The starting design is a 63-residue minibinder with two helices joined by a loop, and the prediction finds no settled position for it on its target, a bacterial four helix bundle protein. All structures and binding effects described here are computed, not measured.

Target sequence: MEKSKYILLKDLEVYQLARELSKIGWEIYQVFDWETKKIIGFQFIEATDSIGANISEGYKRFHYLDRIKFYYNARASLGEADDHWIELLLERNKTTKEKYLKFKEIAKKLSIKLSNFISAVYKAKEGNK

Starting binder sequence: DLGRLTDDEAYDLMDDEVAEYLRENEEELSDENGDYDLDKTFAVVERLSREFRERLARARAAQ

Structure prediction before any mutation:
């Protein structure tokens, strides 16, 4: 039986995808002028980088309920970045279509993988049925 | 005796009770594909955790 505690954080797929999203998010963010950073940029990059931060925190927690809370927060941060901030950035011409599509591609994959990961955590204390 | 548990023991018991509830109610908490509905299930986890902490506080106060 494969146990998540045998896998280093750096090798955890959902964390790798979150780090990829942070890399793309930074490439988008770092070229903003100051006005864009203040109005949208800070919240965009904060939400984007919070995904991996929450996965990291949850992965370090021993208790079932702590892990669930952090991973659910990671999912919420992903939704905030992907459903809201990246859309506003595209609508306001603050990112290119190319970077937008790359962000969406990775975010979609992460959304699916993270949801499956959380479902597995819900089942982690499976006992006799 | 709930009121005599250490914080660590109480936390472990809370973990076990919530996990057991999710297993016992998996059908109600699952979507059409048989997977847990993540938002519905999280709301239940939050409620049960709150209820457990209230029970614990009352039991400790009775000591």
């Amino acid at each position: 039986m494969e146990k998540s505690k045998y896998i280093l954080l750096k090798d955890l797929e959902v964390y790798q995808l979150a780090r990829e999203l942070s890399k793309i998010g930074w490439e988008i963010y770092q070229v903003f002028d100051w006005e864009t950073k203040k109005i949208i940029g800070f919240q965009f990059i904060e939400a984007t980088d919070s995904i991996g931060a929450n996965i990291s925190e949850g992965y370090k927690r021993f208790h079932y309920l702590d892990r669930i809370k952090f991973y659910y927060n990671a999912r919420a941060s992903l939704g905030e970045a992907d459903d809201h901030w990246i859309e506003l950035l595209l609508e306001r011409n603050k990112t290119t279509k190319e970077k937008y599509l790359k962000f969406k591609e990775i975010a979609k994959k992460l959304s699916i993988k993270l949801s499956n990961f959380i479902s597995a955590v819900y089942k982690a204390k499976e006992g006799n049925k | 005796d709930l009121g005599r548990l250490t914080d660590d023991e109480a936390y472990d018991l809370m973990d076990d009770e919530v996990a057991e509830y999710l297993r016992e109610n998996e059908e109600e908490l699952s979507d059409e594909n048989g997977d847990y509905d993540l938002d519905k299930t999280f709301a239940v986890v939050e409620r049960l955790s709150r209820e457990f902490r209230e029970r614990l506080a009352r039991a400790r106060a009775a000591q």

What does D15W+A19E do in the binder's first helix? Without a settled pose, Asp15 and Ala19 have no assignable partners. The pair is computed to be unfavorable. The variant is also unplaced, so contacts cannot explain the loss, and the start remains the incumbent, the best design so far.

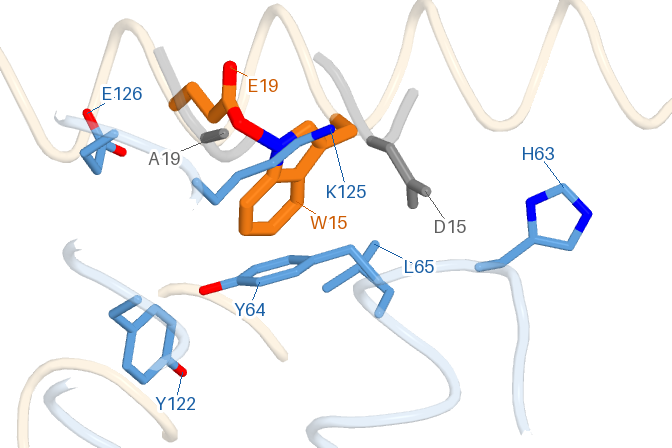
D15W+A19E is shown near target His63, Tyr64, Leu65 and Lys125, with old side chains gray, new ones orange and target residues blue. Each close-up shows one of several predicted models, with close polar atoms joined by dashes; the text follows the consensus of the predictions, so the two can differ.

How does V18I+L38Y fare, enlarging a side chain in each helix? Neither binder Val18 nor Leu38 has reliable contacts. The round brings a predicted loss, and no pose emerges to suggest why.

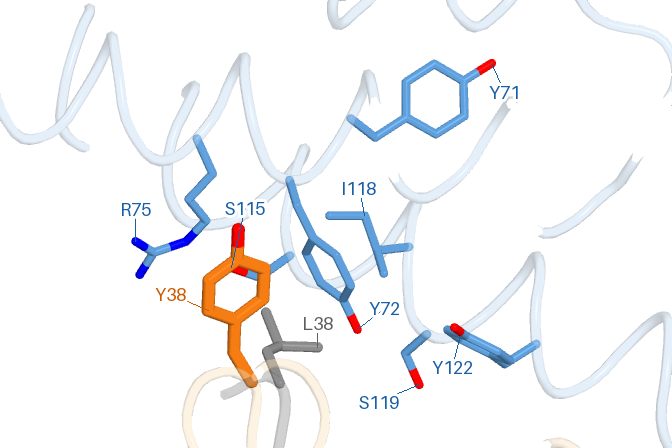
L38Y is shown with target Tyr72, Arg75, Ile118 and Tyr122.

What about R23Q+L38F, which removes a charge from the first helix and adds a ring to the second? The old residues' partners are again unknown. This too is computed to be unfavorable, with no dependable placement and no way to separate the substitutions.

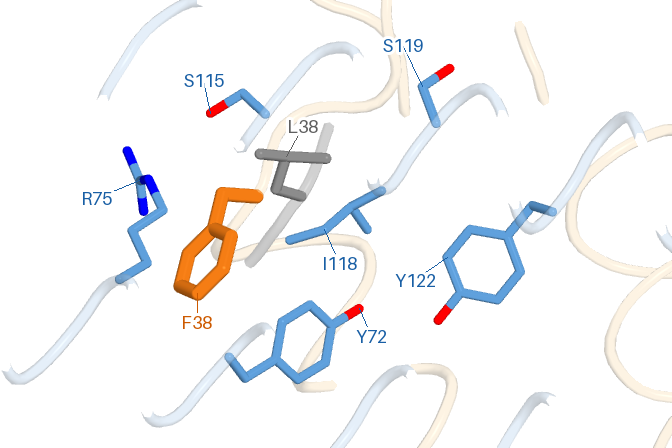
L38F appears beside target Tyr72, Ser115, Ile118 and Tyr122.

Does D15E matter, lengthening the still unplaced Asp15 while keeping its charge? The prediction is essentially unchanged. The binder remains without a clear position, and the incumbent stays.

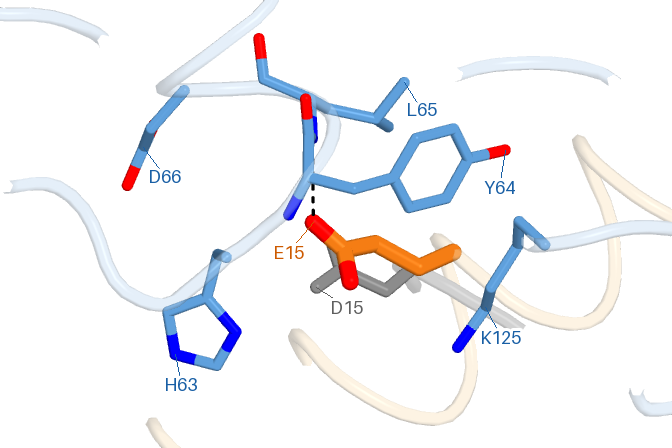
D15E is drawn with target His63, Tyr64, Leu65 and Asp66.

What follows from L22H+Y36F, in the first helix and the loop? Binder Leu22 and Tyr36 have no defined contacts. The result is a predicted gain and a new incumbent with a definite pose. Binder His22 hydrogen-bonds to target Tyr64 and lies against Tyr64 and Tyr122, while Phe36 rests on target Ile118, Ser119 and Tyr122. Rings plausibly suit this tyrosine-rich surface, though neither substitution can be credited alone.

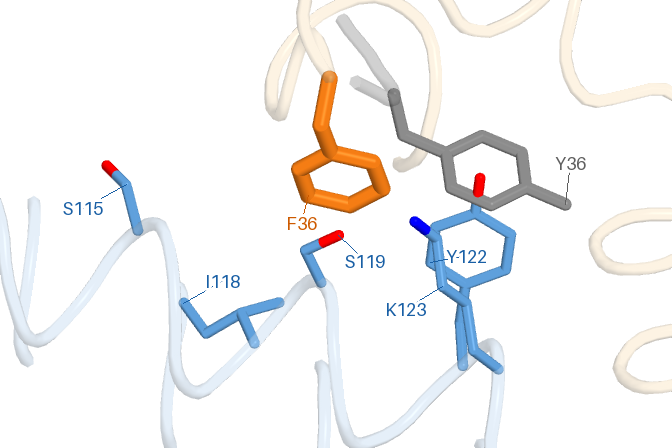
Y36F is shown beside target Ile118, Ser119 and Tyr122.

What happens with F42A in the second helix? Binder Phe42 sits against target Lys69 and Tyr72. The substitution is computed to be unfavorable. The pose becomes uncertain, probably because a methyl group cannot cover the lysine's hydrocarbon stem and the tyrosine ring.

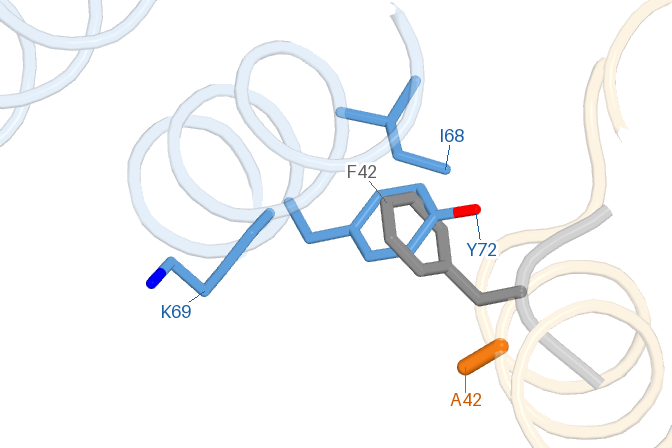
F42A appears with target Ile68, Lys69 and Tyr72.

How does D15Y play out? Binder Asp15 touches target His63, Tyr64 and Leu65, hydrogen-bonding to the backbone of Tyr64 and Leu65. A large predicted loss follows, and the placement dissolves. A short carboxylate suits the exposed backbone amides at the start of a helix, a role that bulky tyrosine likely cannot fill.

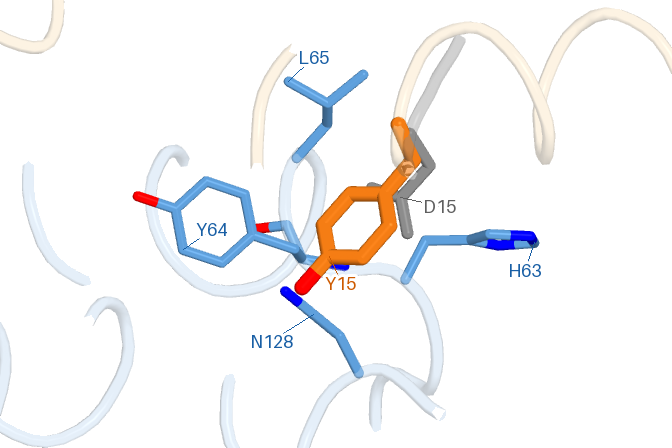
D15Y is laid onto the earlier pose near target His63, Tyr64 and Leu65.

What does F36L do to the loop, where binder Phe36 contacts target Ile118, Ser119 and Tyr122? The computed outcome is about level, so Phe36 stays. Leucine keeps Ser119 and Tyr122 but not Ile118. Target Tyr72 trades its hydrogen bond with binder Asp39 for one with the Leu38 backbone, and binder Leu38 and Thr41 reach target Ser115 and Tyr122, respectively. These adjustments may offset one another.

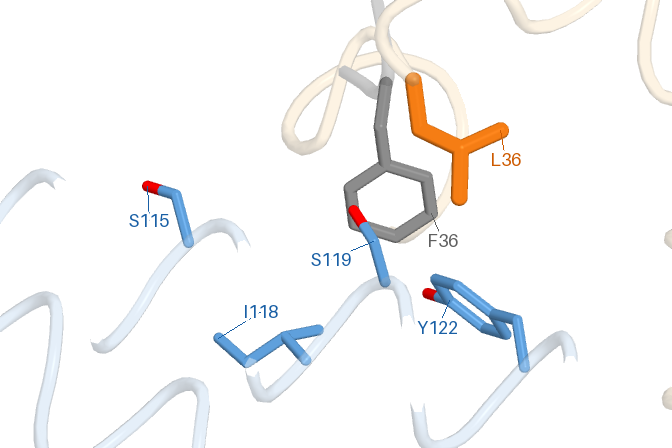
F36L is drawn with target Ser115, Ile118, Ser119 and Tyr122.

Where does R23M+L38N lead? Binder Arg23 leans on target Lys125, and Leu38 on target Arg75 and Ile118. The pair is computed to be strongly unfavorable, leaving no reliable pose. Polar asparagine may be a poor neighbor for Ile118, although methionine could share the blame.

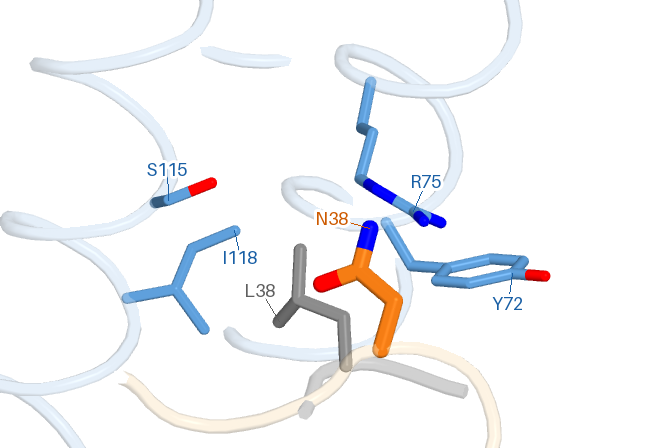
L38N is overlaid on the earlier pose beside target Tyr72, Arg75 and Ile118.

What if M14R+D15K puts positive charges side by side in the first helix? Binder Met14 touches target Leu65, and Asp15 holds the backbone of target Tyr64 and Leu65. The predicted loss is large. The binder can no longer be placed, plausibly because lysine cannot accept those hydrogen bonds and arginine suits leucine poorly.

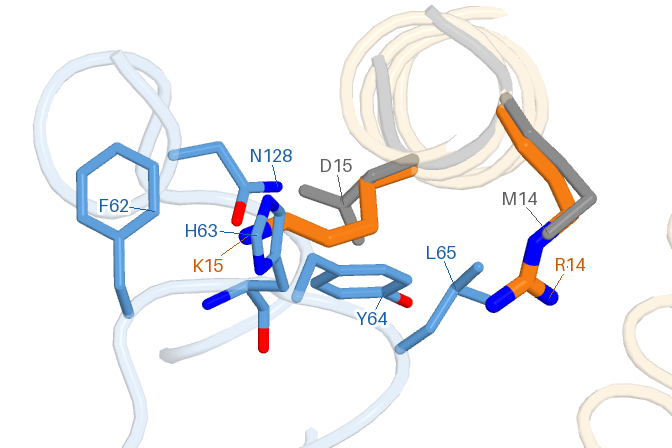
M14R+D15K is laid onto the earlier pose near target His63, Tyr64 and Leu65.

And M14T alone, changing the binder residue that meets target Leu65? It is computed to be strongly unfavorable. Again the pose is uncertain, suggesting that this spot needs methionine's nonpolar reach; threonine is also a weaker helix former.

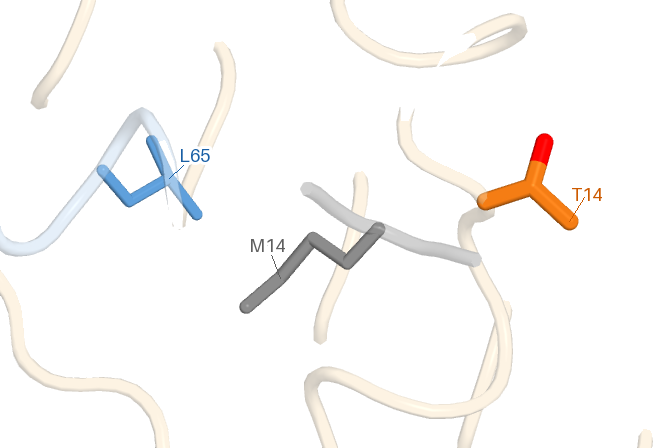
M14T is overlaid on the earlier pose next to target Leu65.

What comes of Y11K in the first helix? Binder Tyr11 lies against target His63, Leu65 and Asp66 and hydrogen-bonds to Asp66. A large predicted gain makes this the incumbent. Lys11 keeps the His63 contact and forms a salt bridge with Asp66. The pose shifts: binder Asp8 and His22 gain hydrogen bonds to target His63 and Glu126, respectively, while binder Asp15 and Ala19 give up some packing. Charge pairing is a likely cause, perhaps helped by the new seating.

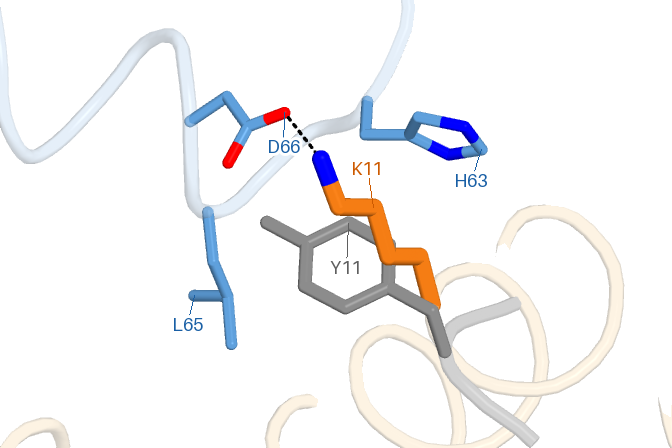
Y11K is shown with target His63, Leu65 and Asp66.

How is F42R received, with binder Phe42 now covering target Ile68, Lys69 and Tyr72? It produces a large predicted loss, and no clear pose survives. Arginine may be repelled by Lys69; together with the alanine result, this suggests a need for nonpolar bulk.

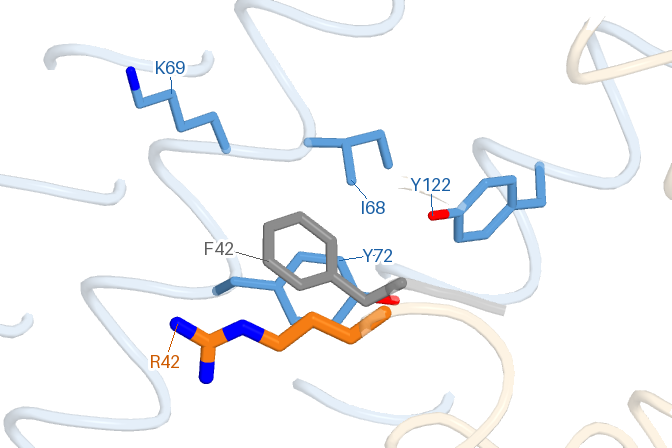
F42R appears beside target Ile68, Lys69 and Tyr72.

What does T41V change, exchanging a hydroxyl for a methyl in the second helix? Binder Thr41 rests against target Tyr122. The substitution is computed to be strongly unfavorable. Valine keeps that contact, and binder Phe36 reaches target Lys123, but target Glu126 loses its hydrogen bond with binder His22 and sits near the like-charged binder Glu26. The cost may lie in these indirect changes, since local packing does not explain it.

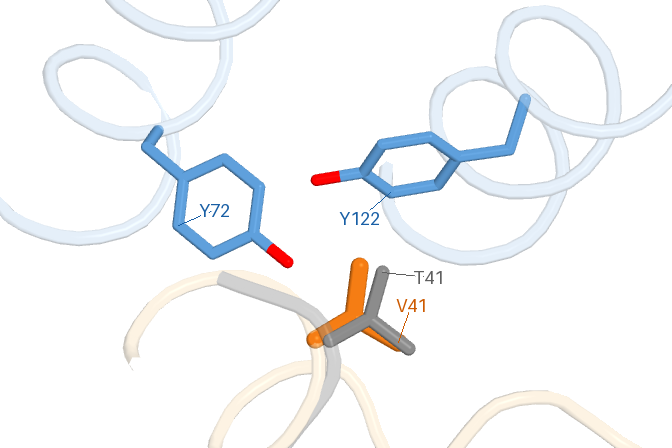
T41V is drawn with target Tyr72 and Tyr122.

What about the opposite exchange, V45T, where binder Val45 meets target Leu65? The prediction hardly moves, and the incumbent stands. Threonine only grazes target Leu65 and Tyr122, while binder Arg53 is no longer close to target Lys69. Reduced repulsion may balance weaker packing.

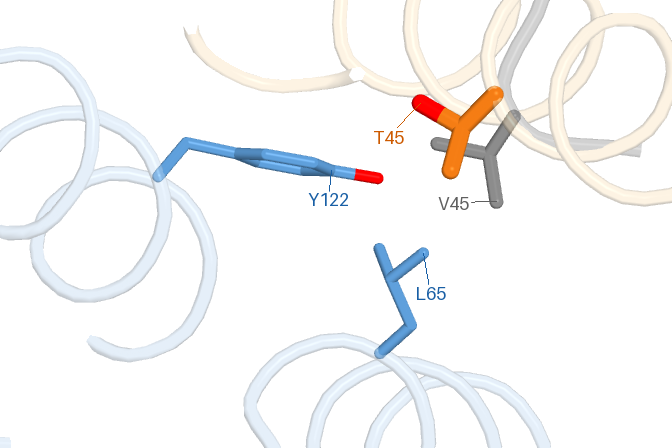
V45T is shown near target Leu65 and Tyr122.

How does D12S+F36Y turn out? In the first helix, binder Asp12 hydrogen-bonds to target His63; in the loop, Phe36 touches target Ser119 and Tyr122. The pair is computed to be favorable and is carried forward. Ser12 only brushes His63, while the restored Tyr36 lies against target Tyr122, Lys123 and Glu126, hydrogen-bonding to Glu126. Binder Glu26 gains a salt bridge with Lys123, and Thr41 hydrogen-bonds to target Tyr72 and Tyr122. This polar network may explain the gain, but neither substitution is tested alone.

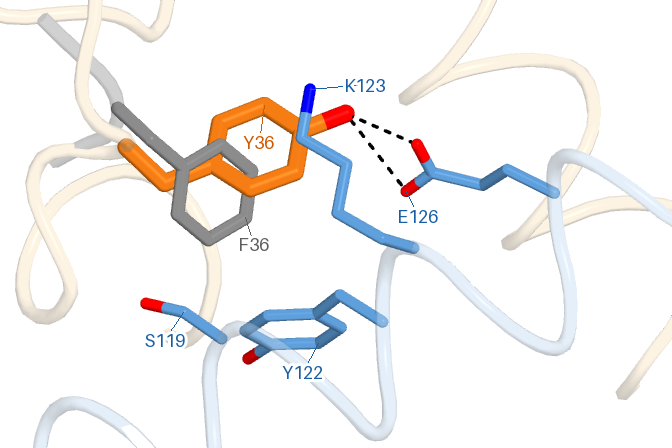
F36Y appears with target Ser119, Tyr122, Lys123 and Glu126.

What does R23K do, keeping the charge on a smaller side chain? Binder Arg23 contacts target Glu126 and Lys129 and hydrogen-bonds to the Glu126 backbone. The round yields a predicted gain, and lysine is kept. Lys23 retains only packing against Glu126, so the contacts do not readily explain the improvement.

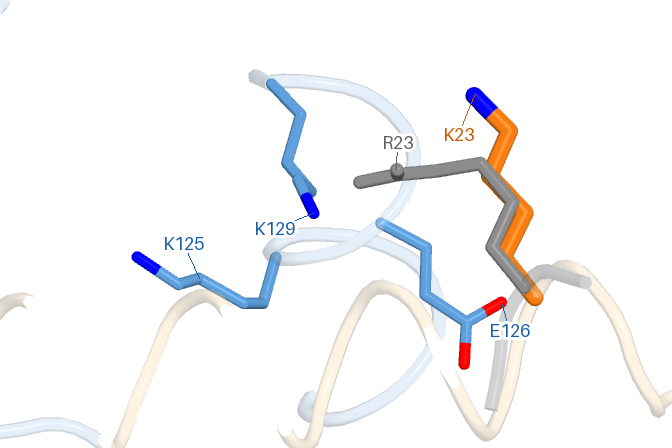
R23K is drawn beside target Lys125, Glu126 and Lys129.

The best design overall carries Y11K+D12S+L22H+R23K, with position 36 back to its original tyrosine. It shows a large predicted gain over the start and a confidently modelled interface.

Final binder sequence: DLGRLTDDEAKSLMDDEVAEYHKENEEELSDENGDYDLDKTFAVVERLSREFRERLARARAAQ

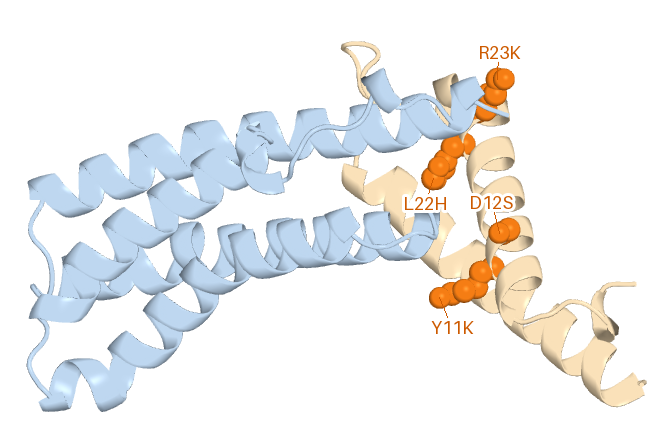
The final complex shows the target in pale blue and the binder in pale orange, with side chains that differ from the start as orange spheres.

Around target His63 to Asp66, the predictions favor a binder with lysine at 11 to pair with Asp66, a long nonpolar side chain at 14 against Leu65, and aspartate at 15 for the backbone. Around target Tyr122 to Glu126, they favor binder Lys23 together with His22 and Tyr36, though the latter two arrive only in paired substitutions. In the binder's second helix, they favor Phe42 across target Ile68, Lys69 and Tyr72, a hydroxyl at 41 between the target tyrosines, and probably leucine at 38. They argue against an aromatic or positive residue at 15, a polar one at 14, valine at 41, and a small or positively charged side chain at 42.